# Designing a minibinder against the toxin RelE

The target is the bacterial addiction module toxin RelE.

Target sequence: MTLTTLYSGQEYIISALIINRHCLVQEFLLGLDKQSEVQILSLLKRTGDNGPSINGEKFKHLKGKIYELKTRTGVRVLSFFGEGKSLILTHGFFKPSKKKLQFEIGKAAEWEKTYQEHIKTQKKEKR

Starting minibinder sequence: NKKKTIYTFLYKNVEIEATVRDDGKVSVKLSFYGGIDKKKKKKLKKLAKKFKESLKKAVKKGKIDKAMAIYMKFAKKMKKILD

Computed backbone of the complex, before any changes:
Amino acid sequence: MTLTTLYSGQEYIISALIINRHCLVQEFLLGLDKQSEVQILSLLKRTGDNGPSINGEKFKHLKGKIYELKTRTGVRVLSFFGEGKSLILTHGFFKPSKKKLQFEIGKAAEWEKTYQEHIKTQKKEKR
Amino acid sequence: NKKKTIYTFLYKNVEIEATVRDDGKVSVKLSFYGGIDKKKKKKLKKLAKKFKESLKKAVKKGKIDKAMAIYMKFAKKMKKILD
């Protein structure tokens, strides 16, 4: 598990997970229509420059450590907070049913757990 | 005191990694994991060079905030070469 930087903002670094040499966020972004691409890239930029939105319309807490970025076009990107001022994106999808959302939250939570284990292991190696 | 930002694009068996330092230094690394057609490899090497040049230009103009848009543009071109 590694990270790629999508946007180095004034307040937050926005990164995406790389799992088994796949970046699900990058693959999802590449498949978007133009309006959706513009909206999500603008949201990532604003999030990085100003920090996550506090009003909750475009950045919402879902469960545990998992947060959702959303656009008016129906794009959803799940995330969790990483080390320092960083937001780590796990994967994206279009506006889901309630059952699909719970499934996607579960996936993000498992990846967040794996991230924490990797950070813990890296700290041991430096000691 | 020198910060760096790493942009990594992975698609199929190819990785492109760009490093942008706050002192203006830009590097781009292209890696191949497995077999790839010789003509596609040549096209990807050209693409990586153009990507590095675009990042250097943005850095020189003080437009580092444009790096995400530049990255997405070249990621789409890389995908077209590999598809």
């Amino acid at each position: 598990m590694t990270l790629t930087t999508l946007y180095s903002g004034q307040e937050y670094i926005i990164s995406a997970l790389i799992i088994n040499r796949h970046c699900l966020v990058q693959e999802f972004l590449l498949g978007l229509d133009k309006q959706s691409e513009v909206q999500i890239l603008s949201l990532l930029k604003r999030t990085g420059d100003n920090g996550p939105s506090i009003n909750g319309e475009k950045f919402k807490h879902l469960k545990g450590k998992i947060y959702e970025l959303k656009t008016r076009t129906g794009v959803r990107v799940l995330s969790f907070f990483g080390e320092g001022k960083s937001l780590i994106l796990t994967h994206g999808f279009f506006k889901p049913s309630k059952k699909k959302l719970q499934f996607e939250i579960g996936k993000a939570a498992e990846w967040e757990k794996t991230y924490q284990e990797h950070i813990k292991t890296q700290k041991k190696e430096k000691r | 005191n020198k910060k760096k930002t790493i942009y990594t694009f992975l698609y199929k068996n190819v990785e492109i990694e760009a490093t942008v330092r706050d002192d203006g230094k830009v590097s781009v690394k292209l890696s191949f994991y497995g077999g790839i057609d010789k003509k596609k490899k040549k096209k990807l090497k050209k693409l990586a060079k153009k990507f590095k040049e675009s990042l250097k230009k943005a850095v020189k103009k003080g437009k580092i905030d444009k790096a995400m848009a530049i990255y997405m543009k070249f990621a789409k071109k890389m995908k077209k070469i590999l598809d």

All structures and outcomes here are computed, not measured, and real binding may differ.

## Step 1: D65M

Binder D65, in the second helix, only grazes target Y7 and K45. Its replacement, D65M, is likely a setback for predicted binding. The variant cannot be placed confidently on the target, so its contacts offer no explanation. The starting design remains the template, the best design so far, on which each step builds.

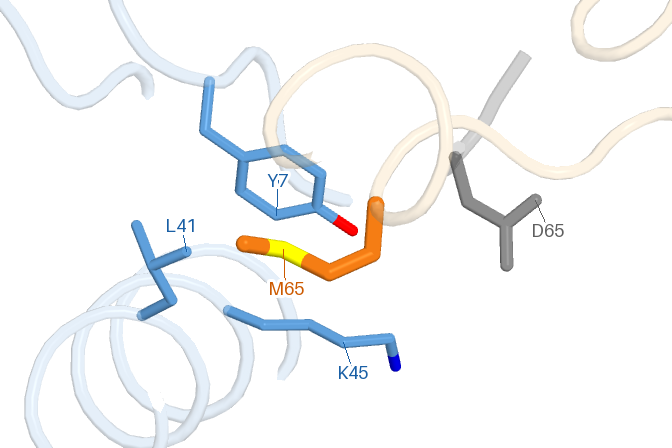
D65M near target Y7, L41 and K45, with the old side chain gray, the new one orange and target residues blue. In every panel, a dashed line is a polar contact in that particular model; the discussion ignores those that don't recur across predictions.

## Step 2: Y7L

Y7L alters the binder's first strand, where tyrosine rests against target T5. The predicted verdict is neutral. Leucine only brushes target T5 and L6, and the hydrogen bond between the backbones of binder I6 and target T5 disappears. New contacts, including a hydrogen bond from binder N13 to target R21, may compensate. The template is unchanged.

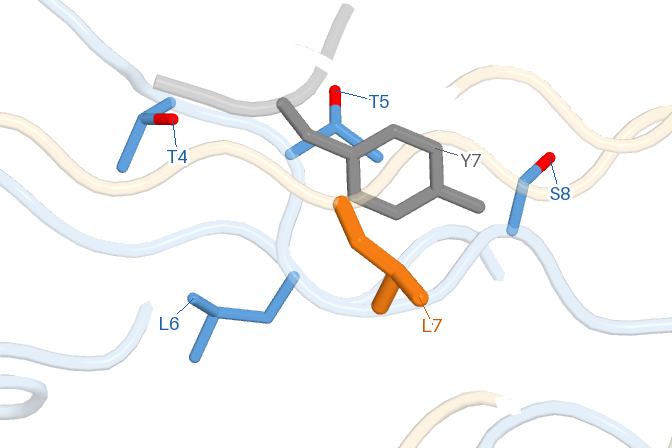
Y7L with target T4, T5, L6 and S8.

## Step 3: T8N

Binder T8, in the same strand, makes backbone hydrogen bonds to target T4 and Q26 and lies against target I18. The T8N variant's predicted affinity stays about level with the template's. Asparagine packs and hydrogen bonds with target T4 and keeps the bond to Q26, but leaves I18. This looks like an even trade, and threonine stays.

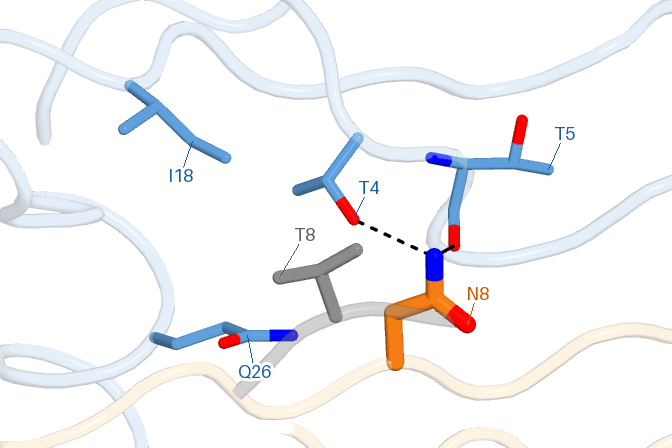
T8N with target T4, T5, I18 and Q26.

## Step 4: Y7F

Y7F removes the hydroxyl from the binder tyrosine that contacts target T5. Introducing it leaves the computed affinity essentially unchanged. Phenylalanine makes only glancing contact with target T5 and L6, and the backbone bond to T5 shifts from binder I6 to T8. With leucine also tolerated, position 7 seems to depend little on tyrosine, though the template keeps it.

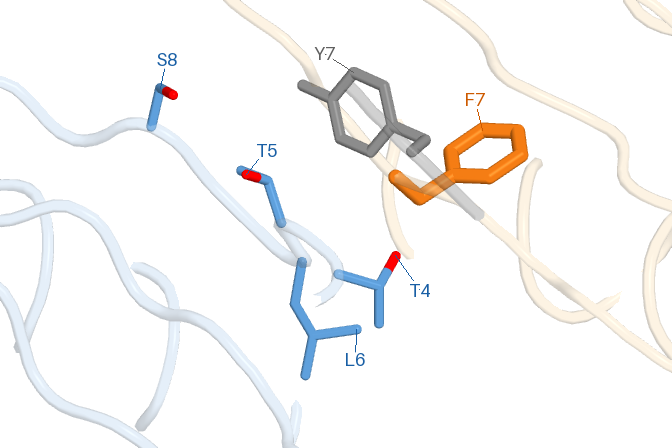
Y7F with target T4, T5, L6 and S8.

## Step 5: T5Y and A75S

Binder T5, in the first strand, touches target T5 and S8, while binder A75, in the second helix, just reaches target L30. In this model, T5Y and A75S together leave the binder no better or worse at binding. Tyrosine retains only the S8 contact, and serine skims target Q26 and L30. Neither appears to add much packing, although opposing effects could be hidden in the pair. Neither is kept.

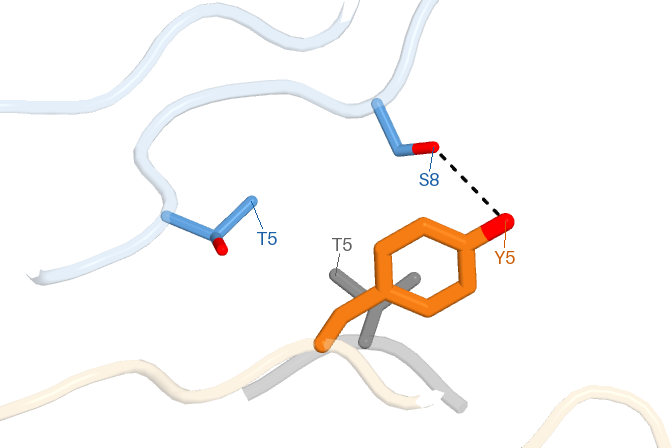
T5Y with target T5 and S8.

## Step 6: Y33M

Binder Y33 sits in a loop and leans on target R21. Y33M is likely a wash for predicted binding. Methionine leans on the same arginine, suggesting that a flexible nonpolar chain serves here about as well as an aromatic ring. The template retains Y33.

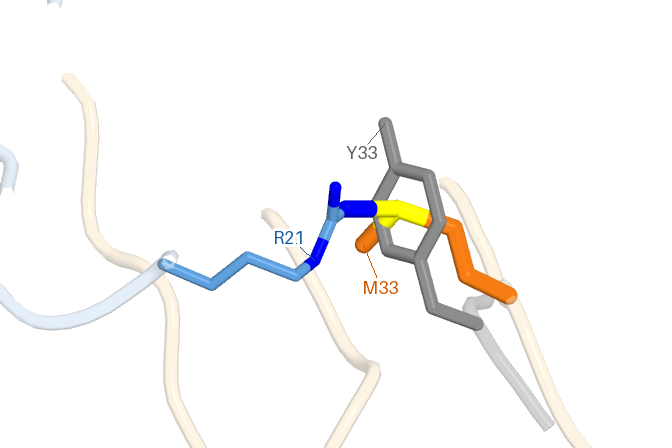
Y33M with target R21.

## Step 7: L10P

L10P puts proline into the binder's first strand, where leucine contacts target R21. The predicted verdict is a large gain. Proline nestles against target I18, R21, H22 and C23, and binder A75 and K76 now pack against target L30.

Proline often disrupts strands because its ring restricts the backbone and removes an amide hydrogen. Here that compact, rigid shape may suit the target's loop and help seat the rest of the binder. The L10P variant becomes the template.

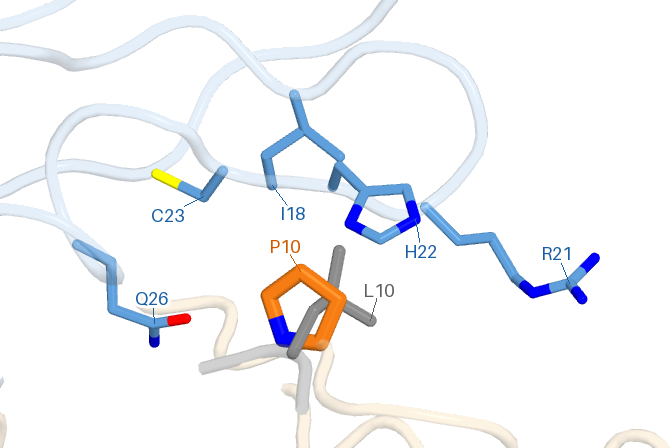
L10P with target I18, R21, H22, C23 and Q26.

## Step 8: P10V

Binder P10 now touches target I18, R21, H22 and C23. The P10V variant's predicted affinity sinks far below the template's. Valine keeps I18 and R21 and makes a backbone hydrogen bond to target Q26, but loses H22 and C23. Since leucine and valine both fare much worse, proline's shape or rigidity probably matters more than hydrophobicity alone. Proline stays.

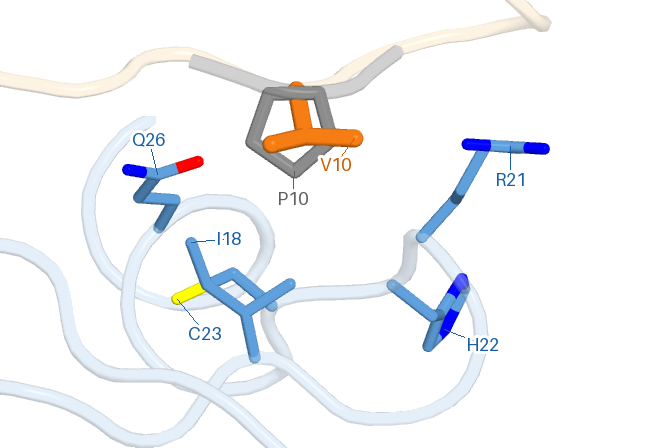
P10V with target I18, R21, H22, C23 and Q26.

## Step 9: D65Y

In the current template, binder D65 packs against target Y7. Introducing D65Y decreases the computed affinity. Despite its size, tyrosine makes only faint contact with Y7. Methionine and tyrosine both remove a negative charge near target K45, which may explain the two losses, although no salt bridge is seen there. Aspartate is retained.

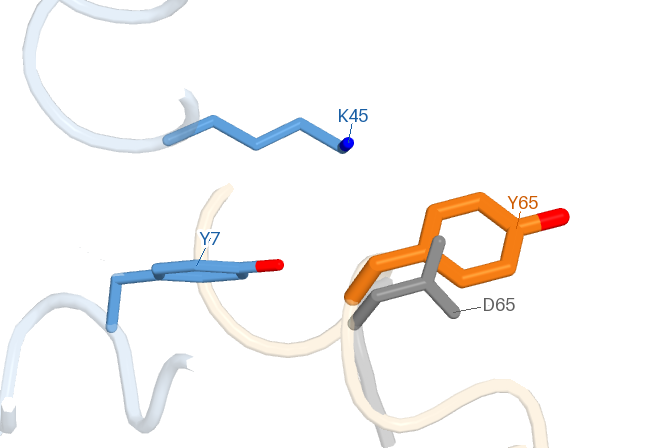
D65Y with target Y7 and K45.

## Step 10: Y71W and K76V

Both replacements lie in the binder's second helix. Y71 packs against target L6 and Q26 and hydrogen bonds to Q26, while K76 touches target L30 and forms a salt bridge with target E37. In this model, Y71W with K76V leaves the binder much worse at binding.

Tryptophan keeps only the packing on Q26, and valine hardly reaches L30. The lost hydrogen bond, salt bridge and packing could all contribute, and the pair does not reveal which replacement costs more. Both are discarded.

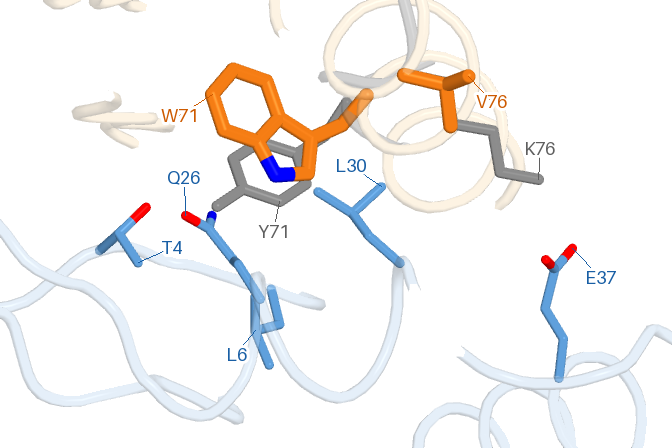
Y71W and K76V with target T4, L6, Q26, L30 and E37.

## Step 11: F9R

Binder F9, in the first strand, lies against Q26 and L30 on a target helix. F9R is likely a major setback for predicted binding. Arginine keeps Q26 but loses L30, and binder I6 loses its bond with the backbone of target T5. A charged side chain is probably a poor substitute for a nonpolar ring beside leucine. F9 stays.

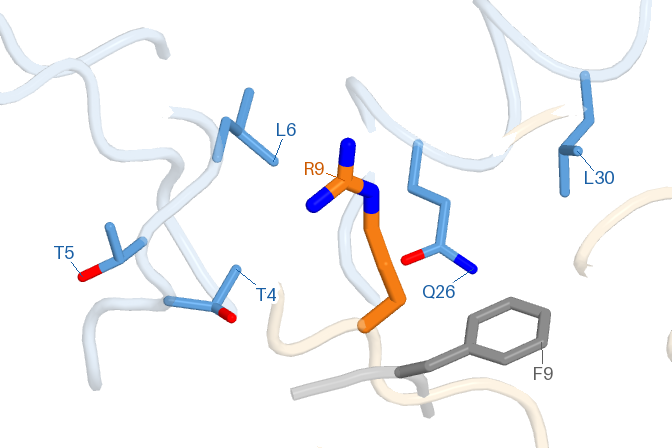
F9R with target T4, T5, L6, Q26 and L30.

## Step 12: F9N

F9N puts a small, uncharged polar residue in place of the same binder ring that covers target Q26 and L30. The predicted verdict is a large loss. Asparagine hydrogen bonds to Q26, but L30 is lost again, and binder I6 and Y7 both let go of target T5. The two polar replacements suggest that phenylalanine supplies hydrophobic packing and also helps hold the strands together. The template keeps it.

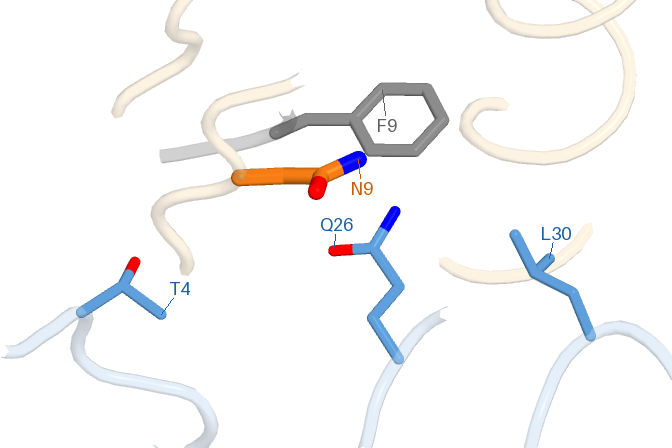
F9N with target T4, Q26 and L30.

## Step 13: A75L

Binder A75 presents a methyl group from the second helix to target L30. The A75L variant's predicted affinity rises above the template's. Leucine reaches both Q26 and L30, plausibly filling space that alanine leaves open.

Elsewhere, binder F9 gains target C23 and E27, and binder E15 forms a salt bridge with target R21. Some packing by binder P10, Y71 and K76 lapses, so the benefit may reflect a wider adjustment. A75L joins the template.

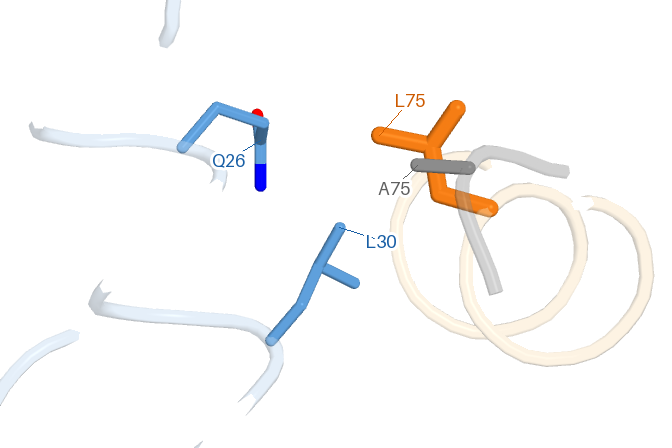
A75L with target Q26 and L30.

## Step 14: M68H

Binder M68, in the second helix, fits against target Y7, L41 and L44. Introducing M68H sharply decreases the computed affinity. Histidine contacts target L6 and hydrogen bonds to its backbone, but gives up methionine's partners. A shorter, polar ring probably cannot follow this hydrophobic surface as a flexible methionine does, and the new bond does not make up the difference. M68 is kept.

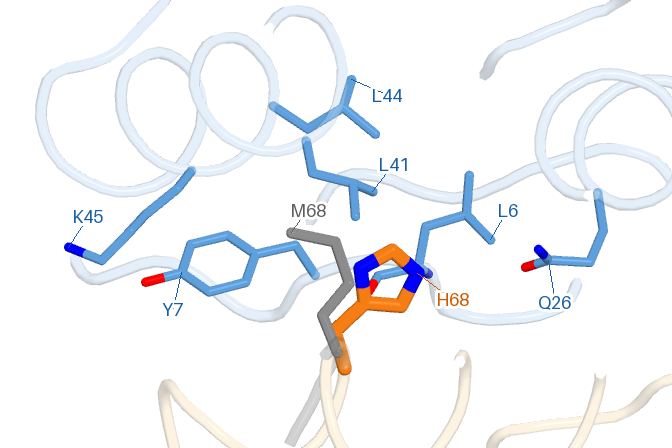
M68H with target L6, Y7, Q26, L41, L44 and K45.

## Step 15: L75V

L75V shortens the binder side chain that meets target Q26 and L30. In this model, it leaves the binder much worse at binding. Valine still touches both, but binder F9 loses target C23 and E27, and the salt bridge from binder E15 to target R21 breaks. Valine's shorter reach and lower preference for helices may be responsible. Alanine suits helices yet also trails leucine, so reach probably matters. Leucine stays.

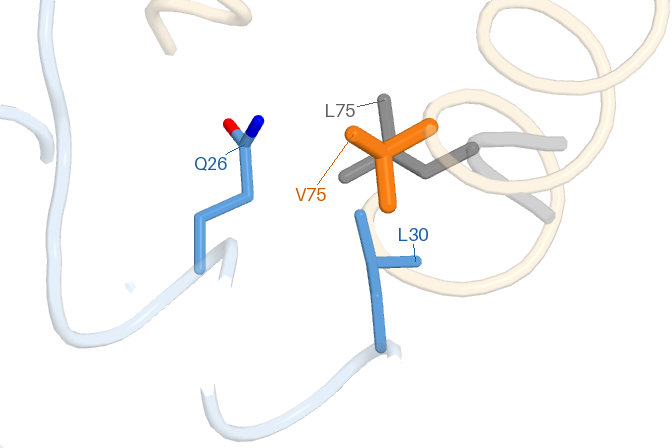
L75V with target Q26 and L30.

## Step 16: F32D

Binder F32, in the third strand, has no lasting contact with the target. F32D is likely a wash for predicted binding. Aspartate also stays clear of the target. The salt bridge between binder E15 and target R21 disappears without evident cost, suggesting that it is not essential. The template is unchanged.

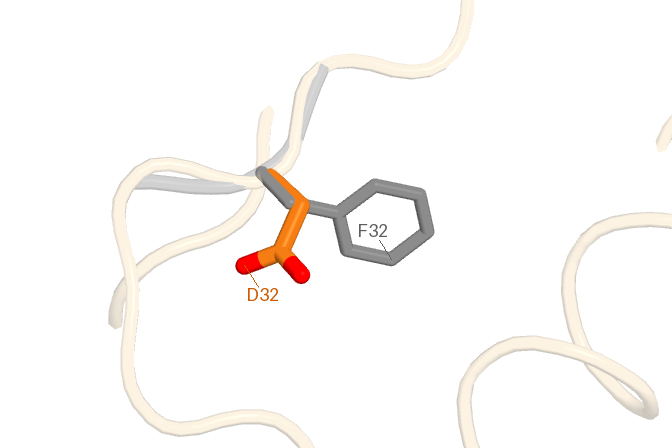
F32D, with no target residue close enough to be drawn.

## Step 17: T8R and M72F

Binder T8 makes a backbone hydrogen bond to target T4 and packs against target I18. Binder M72, in the second helix, touches target L29, L30, E37 and L41. For T8R and M72F together, the predicted verdict is a gain.

Arginine preserves threonine's contacts and adds a hydrogen bond to the backbone of target L3 and a backbone hydrogen bond to target Q26. Phenylalanine packs against just L29 and L41. Binder Y71 packs and hydrogen bonds with Q26, while binder F9 loses target C23 and binder L75 loses Q26.

Arginine's reach along the target strand and an aromatic ring against the leucines are both plausible benefits, but neither is tested alone. Both enter the template.

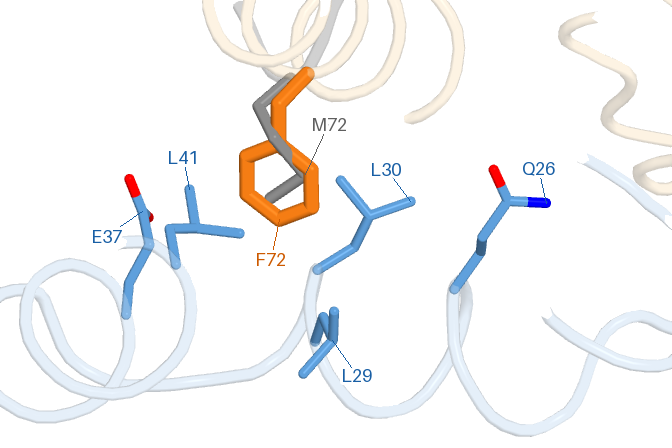
M72F with target Q26, L29, L30, E37 and L41.

## Step 18: D37S

Binder D37 lies in a loop and makes no persistent contact with the target. The D37S variant's predicted affinity stays about level with the template's. Serine makes none either, which probably explains why removing the charge matters so little. Aspartate remains.

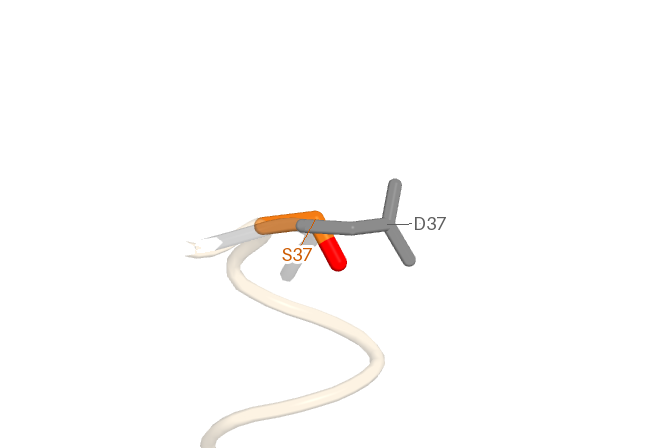
D37S, with no target residue close enough to be drawn.

## The resulting design

The best design is the template from step 17, carrying T8R, L10P, M72F and A75L. Its predicted binding is far better than that of the starting design, and its interface is modelled with confidence.

Final sequence: NKKKTIYRFPYKNVEIEATVRDDGKVSVKLSFYGGIDKKKKKKLKKLAKKFKESLKKAVKKGKIDKAMAIYFKFLKKMKKILD

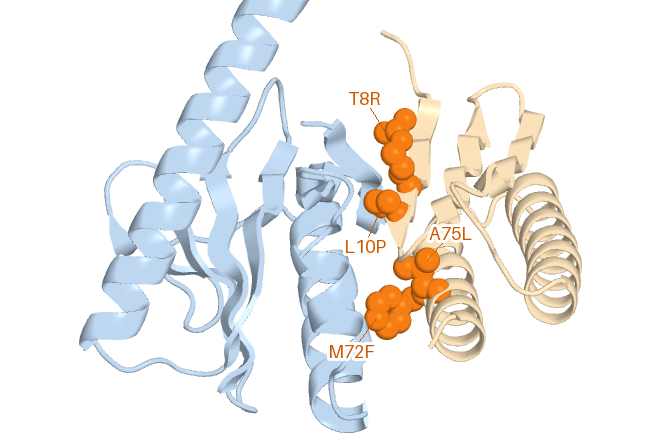
The whole final complex, with the target pale blue, the binder pale orange and side chains that differ from the start as orange spheres.

## What RelE wants from a binder

The predictions favor a binder that lays a strand along the target's N-terminal strand and sets a helix against its hydrophobic surface. In the strand, binder I6 pairs with the backbone of target T5. Position 9 favors a nonpolar ring against target Q26, E27 and L30, and position 10 strongly favors proline beside target I18 and R21.

In the helix, the predictions favor flexible, nonpolar methionine at 68 against target L6, Y7, L41 and L44, and leucine at 75 against target L30. Phenylalanine at 72, facing target L29 and L41, is supported only together with arginine at 8, which reaches the backbone of target L3. Tyrosine at 71 and lysine at 76, polar partners for target Q26 and E37, are likewise supported only as a pair.

The model disfavors polar residues at binder positions 9 and 68, leucine or valine at 10, shorter side chains at 75, and bulky uncharged replacements for D65. Positions 7, 32, 33 and 37 tolerate the replacements tried. At 9 and 68, a new hydrogen bond is not predicted to repay the loss of well-fitted hydrophobic packing.